The binder covers a patch of the YgiT-type zinc finger domain protein from Pelotomaculum made up of the N-terminal loop, an exposed strand and the helix that follows it.

Target sequence: MEVCPICDNPVKVIYKDYTVIRPVKQRYTVQNVKHIICDQCRETYFDNETTYYIGQELKRMKRADE

Starting nanobody: QVQLVESGGGLVQAGGTLKLSCAASGSSSSLVTMAWYRQAPGKQRELVASISSDGRTNYADSVKGRFTISKDNAENTLYLRMNSLKPEDTAVYYCKALYFDGVMLVVYWGQGTQVTVSS

Here is the predicted structure of the unmutated complex.
Amino acid sequence: MEVCPICDNPVKVIYKDYTVIRPVKQRYTVQNVKHIICDQCRETYFDNETTYYIGQELKRMKRADE
Amino acid sequence: QVQLVESGGGLVQAGGTLKLSCAASGSSSSLVTMAWYRQAPGKQRELVASISSDGRTNYADSVKGRFTISKDNAENTLYLRMNSLKPEDTAVYYCKALYFDGVMLVVYWGQGTQVTVSS
């Protein structure tokens, strides 16, 4: 059972789109990103595997735009 | 990316002492909190102790007065000093860290270190 890394309450896990927030001319939206949500803290967390997945998808998208 | 590596586990007699370490590497992100969790066979993973970036600590009732969590800011290392160990403390101990990279809050886990307390 996953718990909030701050308050230790149960979290919900959803998979949805994540749009990269960096200052770029082209914005990229990565599909099927795992979001770990704590309603108590009103925060969204990501695990290390998810950050790696986002990085891999961004590389593919940037190559396709060349 | 951050890597967490635990060490210091082992076999110890009841009443004994162990000191666990968790070295964090590979990040320029801001630390939010670090914690120790443990999981005994057939049980759910439970919080043992946590420490925030400003030094505030919390402990599970079962370890208060026996365990001490601390952090070395210069070495990016989390410690757990375990005194007066009991067979009930037998578990795999995991290090957890929450970092903020300016955009995302990212949770990292170590692979765990086994602590076995014999009677």

Numbering is sequential along each chain, not by an antibody scheme. The binder's CDR3 runs alongside the target strand, with L105 and V107 making backbone hydrogen bonds to target F46, and V107 also to N48. Binder L98 rests against target P5, I6 and Y45, while binder M104 reaches target Y18, F46 and I54. All structures and binding changes here are computed predictions, not measurements. Each trial starts from the best design so far, the baseline.

## Trial 1: M104W

Given M104W, the variant is expected to fall far short of the starting design in binding. Tryptophan keeps methionine's contacts, adds target T51 and hydrogen-bonds to Y18. But the pose shifts and binder K96 loses its hydrogen bond to the target's P5 backbone, suggesting the ring is too bulky.

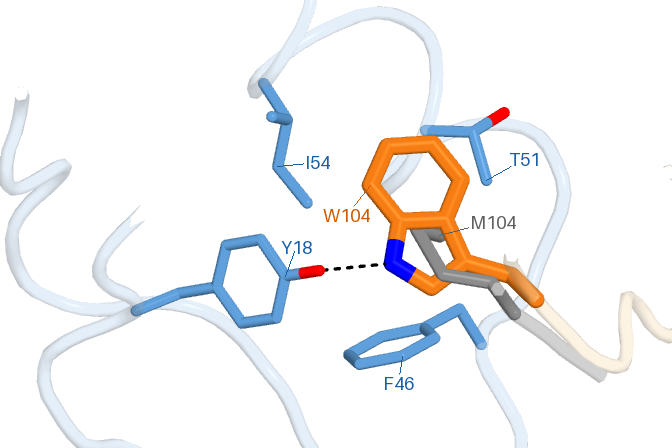
M104W beside target Y18, F46, T51 and I54, with the old side chain gray, the new one orange and target residues blue. Each close-up shows one of several predicted models, with close polar atoms joined by dashes; some don't hold up in repeat predictions, and the text doesn't count them.

## Trial 2: L98M and Y108F

Introduced together, L98M and Y108F severely compromise predicted affinity. The leucine sat against target P5, I6 and Y45, and the tyrosine against N48. The variant cannot be placed reliably, and neither mutation can be singled out.

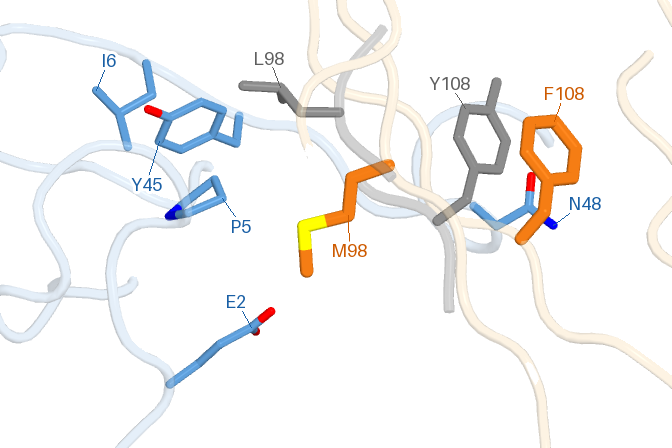
L98M and Y108F with target E2, P5, I6, Y45 and N48.

## Trial 3: L105F and V107I

With L105F and V107I in place, the target is predicted to be engaged better, and both are carried forward. Phenylalanine keeps leucine's contacts with target E43 and Y45, while isoleucine retains P5 and also reaches Y45. The backbone pairing holds, although hydrogen bonds from binder Y37 to target D8 and binder K96 to target P5 disappear. Fuller nonpolar coverage of Y45 may explain the gain, which belongs to the pair.

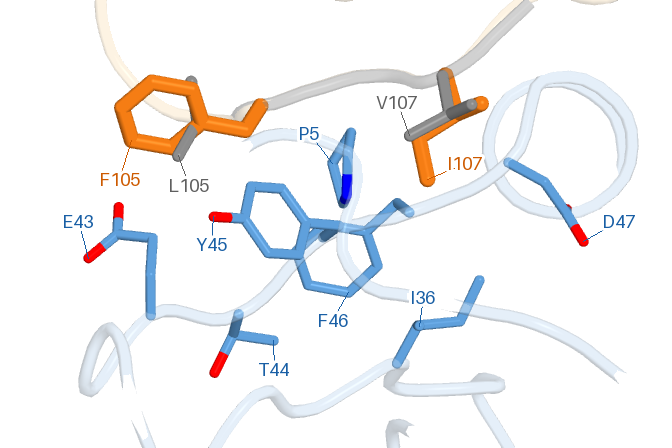
L105F and V107I with target P5, I36 and E43 through D47.

## Trial 4: L98F

Given L98F, binding is expected to fall far below the new baseline. Leucine's fit against target P5, I6 and Y45 gives way to an uncertain pose, perhaps because a rigid ring needs more room.

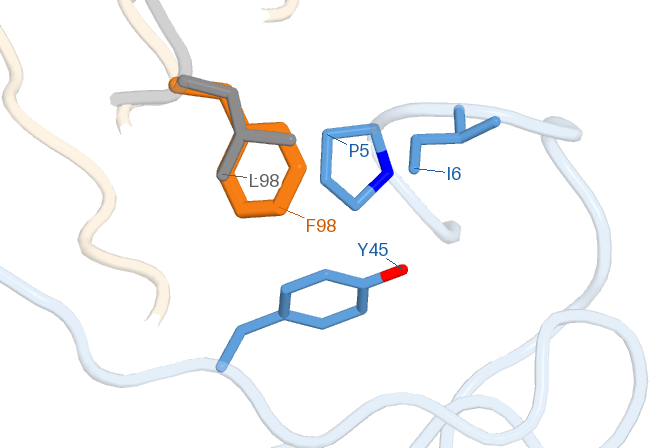
L98F with target P5, I6 and Y45.

## Trial 5: L98Q

Introducing L98Q sharply reduces predicted affinity, and no dependable complex emerges. Glutamine's polar amide is probably a poor partner for the nonpolar surface that leucine covers on target P5, I6 and Y45.

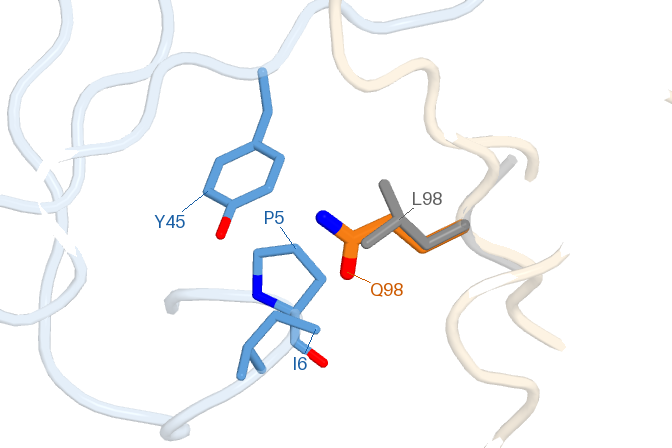
L98Q laid onto the baseline pose, with target P5, I6 and Y45.

## Trial 6: L98I

With L98I in place, modelled binding is far worse. Isoleucine still meets target P5, I6 and Y45, and binder M104 even gains target T51, so the contacts do not explain the loss. Branching closer to the backbone may spoil the fit.

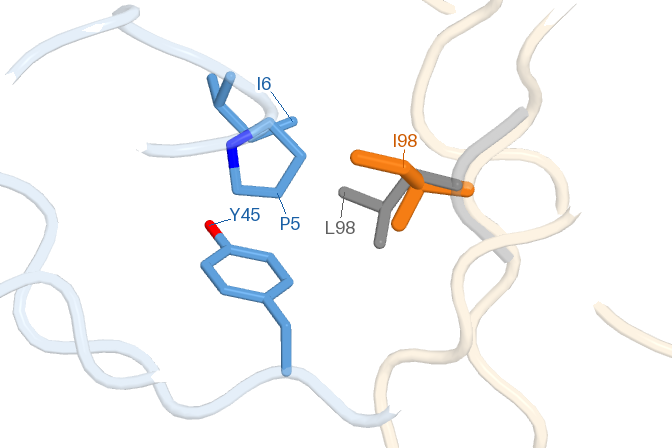
L98I beside target P5, I6 and Y45.

## Trial 7: F105Q

Given F105Q, the variant is expected to bind far more weakly than the baseline, and its position is unresolved. Phenylalanine lay against target E43 and Y45, and a flexible amide presumably cannot replace that broad nonpolar face.

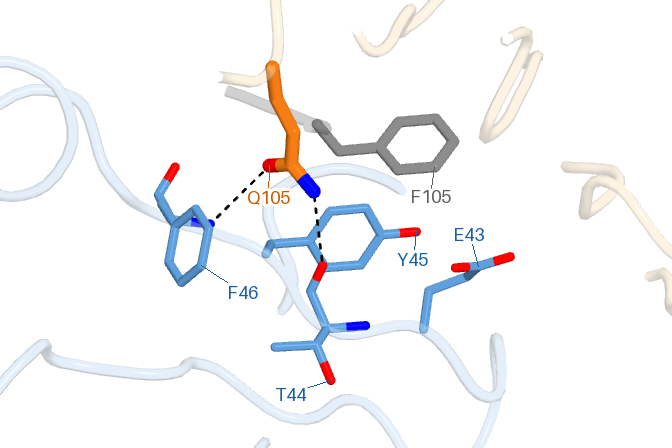
F105Q with target E43, T44, Y45 and F46.

## Trial 8: L98Y

Introduced into the binder, L98Y gives a much lower predicted affinity. There is no trustworthy pose to inspect, but tyrosine, like phenylalanine, may overfill the space leucine occupies against target P5, I6 and Y45.

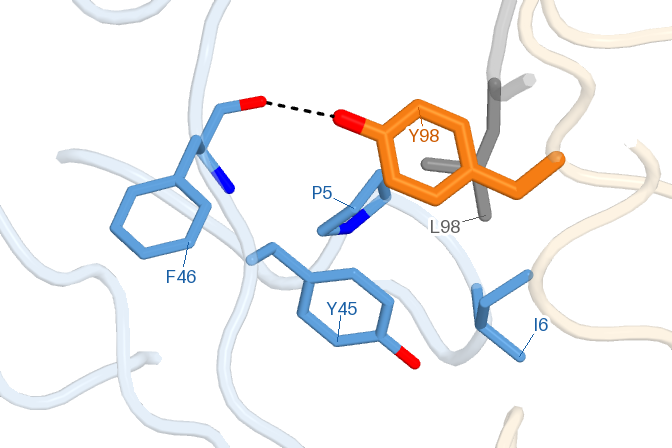
L98Y with target P5, I6, Y45 and F46.

## Trial 9: K96N

With K96N in place, predicted binding improves, and this variant becomes the baseline. Lysine was by now only grazing target P5, and asparagine only brushes M1. However, binder I107 and W109 both settle against target M1, so the shorter, neutral side chain may help indirectly by making room for the target's N-terminus.

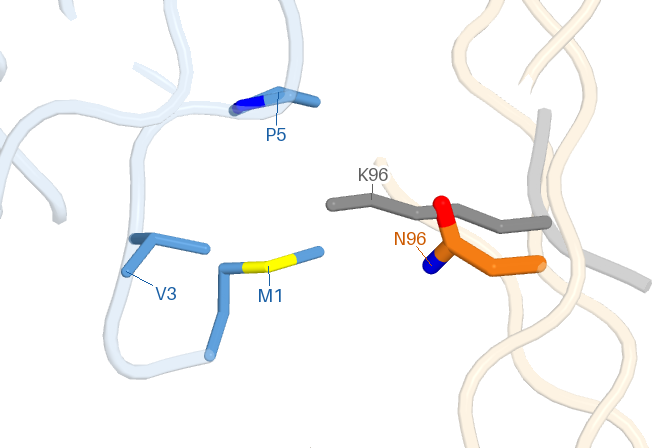
K96N with target M1, V3 and P5.

## Trial 10: I107R

Given I107R, binding is expected to fall far short of the baseline. Isoleucine touched target M1 and Y45 while its backbone paired with F46 and N48. Arginine leaves the pose in doubt, probably because a long, charged side chain does not suit this nonpolar site.

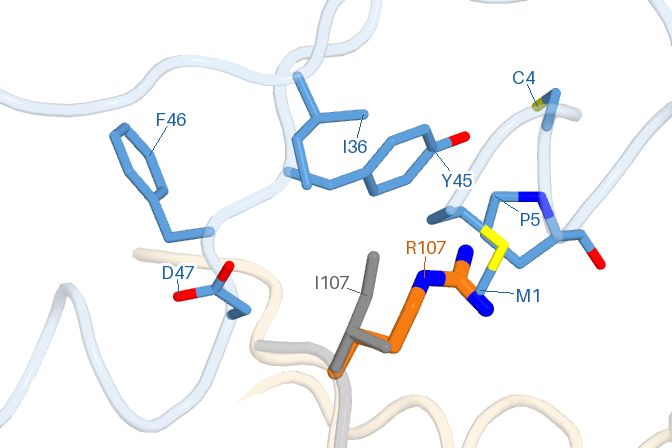
I107R laid onto the baseline pose, with target residues including M1, P5, Y45 and F46.

## Trial 11: Y108L

Introducing Y108L greatly weakens computed affinity. Leucine contacts target N48 just as tyrosine did, so no lost partner accounts for this. A flat ring may simply cover the asparagine better.

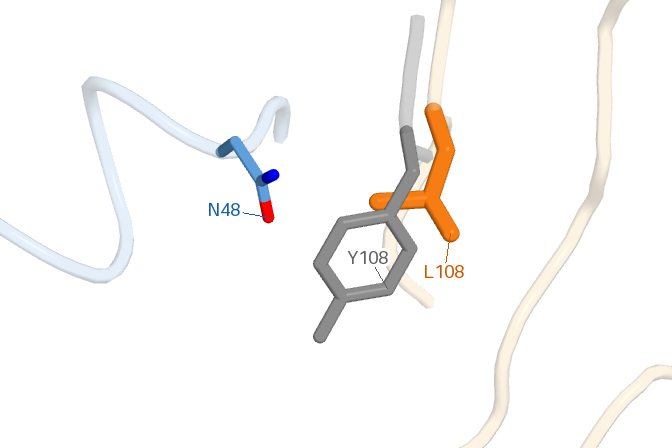
Y108L beside target N48.

## Trial 12: Y108R

With Y108R in place, the target is predicted to be held far less well. Arginine stays against target N48 and adds a hydrogen bond to it, but binder I107 and W109 lose target M1. The new bond apparently cannot make up for losing the ring and that packing.

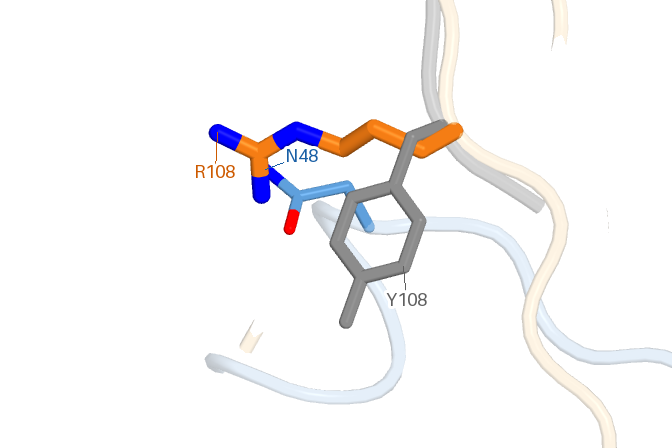
Y108R beside target N48.

## Trial 13: V106Y

Given V106Y, expected binding drops far below the baseline. Valine touched target T51 on the helix, whereas tyrosine lies against F46. Binder M104 trades target Y18 for T44, binder I107 gains target D47, and the backbone of binder W109 hydrogen-bonds to target N48. The larger side chain seems to push the interface into a poorer arrangement despite the new contacts.

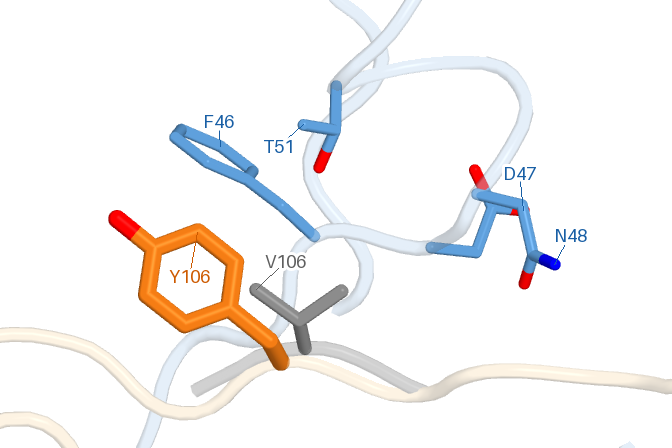
V106Y with target F46, D47, N48 and T51.

## Trial 14: I107L

Introduced into the binder, I107L roughly conserves predicted affinity, and the baseline keeps isoleucine. Leucine preserves the backbone pairing and the contact with target Y45, exchanging M1 for P5. Either aliphatic shape appears to serve.

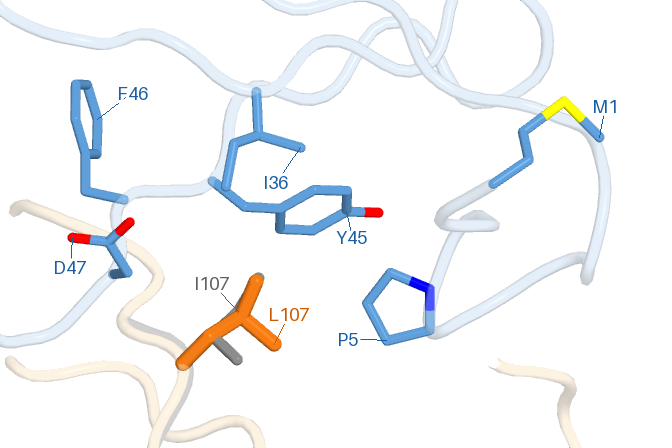
I107L with target M1, P5, I36, Y45, F46 and D47.

## Trial 15: F105S and V106Y

With F105S and V106Y in place, modelled binding is far worse, with no reliable pose. Serine removes the ring that covered target E43 and Y45, and tyrosine replaces the valine at target T51. V106Y was already costly alone, so serine's share is unknown.

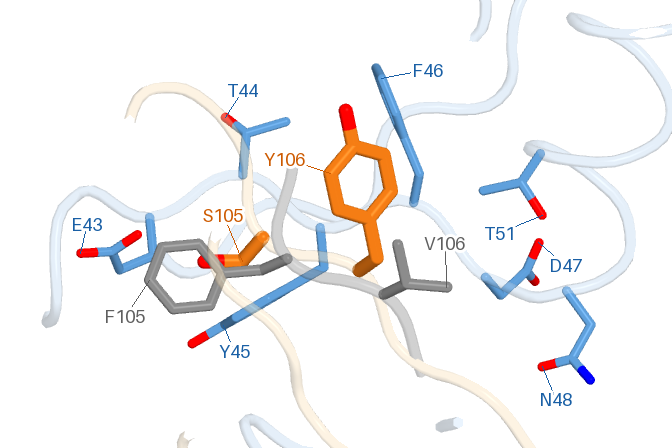
F105S and V106Y with target E43 through N48 and T51.

## Trial 16: T33N and V103L

Given T33N and V103L, the variant is expected to fall short of the baseline in binding. In CDR1, threonine only skimmed target P5 and I6, whereas asparagine hydrogen-bonds to the P5 backbone and leans on I6. Binder position 103 grazes target Y18 either way, and binder I107 gains target P5. These contacts neither explain the decline nor assign it to one mutation.

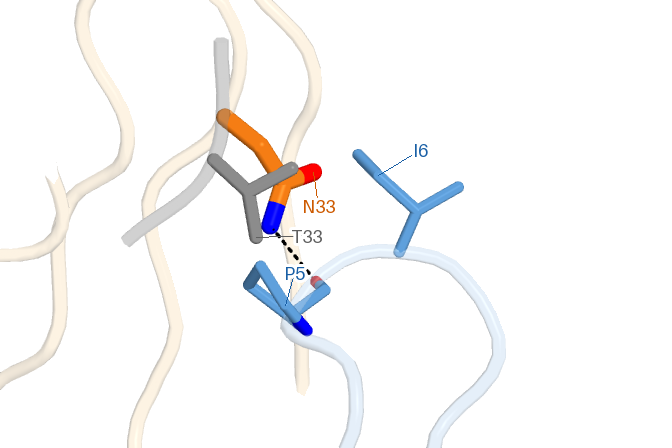
T33N with target P5 and I6.

## Trial 17: L98D

Introducing L98D severely lowers predicted affinity and leaves the binder without a settled position. Replacing leucine against target P5, I6 and Y45 would remove nonpolar contact and partly bury a charge, both likely to be costly.

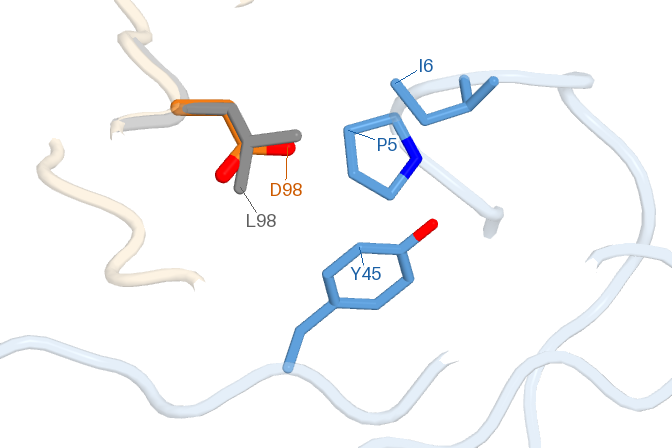
L98D laid onto the baseline pose, with target P5, I6 and Y45.

## Trial 18: T33H and G102R

With T33H and G102R in place, predicted engagement is far poorer. Histidine turns threonine's faint contacts into a hydrogen bond to the target's P5 backbone and packing against I6. Binder position 102 has no consistent partner before or after. Binder I107 gains target P5, but it and W109 lose target M1, which may contribute. Either mutation could be responsible.

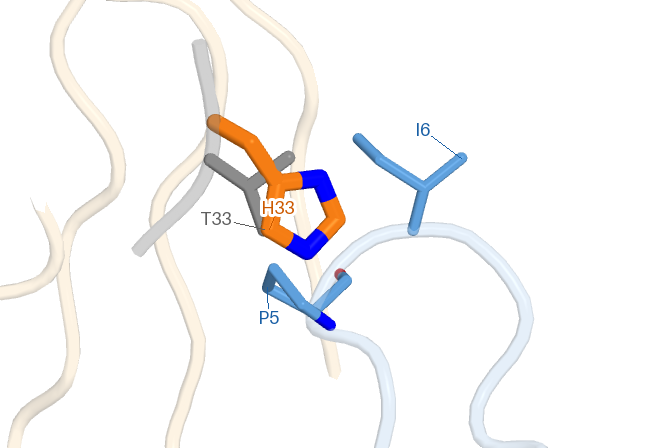
T33H with target P5 and I6.

## Trial 19: I107N

Given I107N, the variant is expected to bind far less well than the baseline. Asparagine sustains neither isoleucine's contacts with target M1 and Y45 nor its backbone bonds to F46 and N48. The binder moves, and its L98 loses target I6. A nonpolar side chain here probably helps hold the backbone pairing in place.

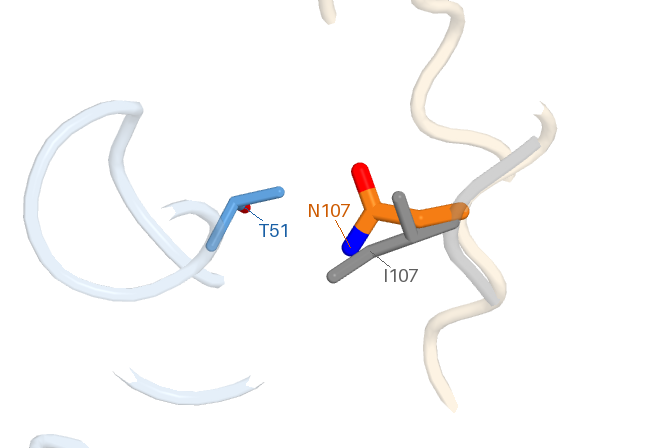
I107N with target T51, the old binder laid onto the new pose.

## The best design

The best design carries K96N, L105F and V107I. It is predicted to bind far better than the starting nanobody, through a confidently modelled interface.

Final sequence: QVQLVESGGGLVQAGGTLKLSCAASGSSSSLVTMAWYRQAPGKQRELVASISSDGRTNYADSVKGRFTISKDNAENTLYLRMNSLKPEDTAVYYCNALYFDGVMFVIYWGQGTQVTVSS

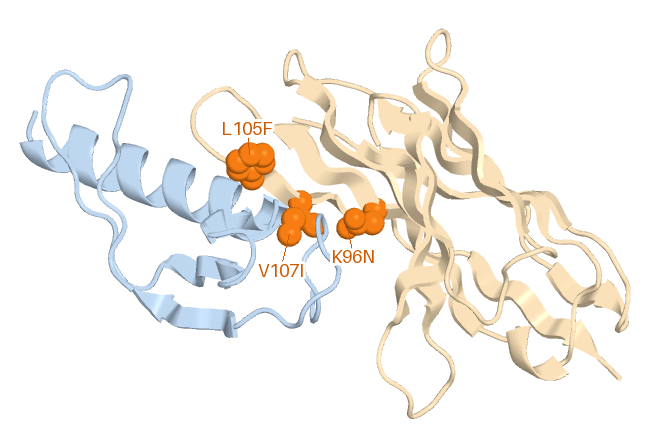
The final complex, with the target pale blue, the binder pale orange and the side chains changed by K96N, L105F and V107I as orange spheres.

## What this target wants

The predictions favor a CDR3 that pairs its backbone with target F46 and N48 and surrounds target Y45 with nonpolar side chains. On the binder, that means leucine specifically at 98, phenylalanine at 105 (whose gain came together with V107I), and isoleucine or leucine at 107. They also favor keeping binder M104 against target Y18 and F46, a small V106 against target T51, and Y108 against target N48. Asparagine is preferred to lysine at binder position 96, apparently letting target M1 rest against binder Y37, I107 and W109.

They disfavor polar or charged side chains at binder positions 98, 105 and 107, bulky rings at 98, 104 and 106, and loss of the ring at 108. An extra hydrogen bond is not enough reason to keep a mutation: the variants that gained one at 33, 104 or 108 are all predicted to bind less well.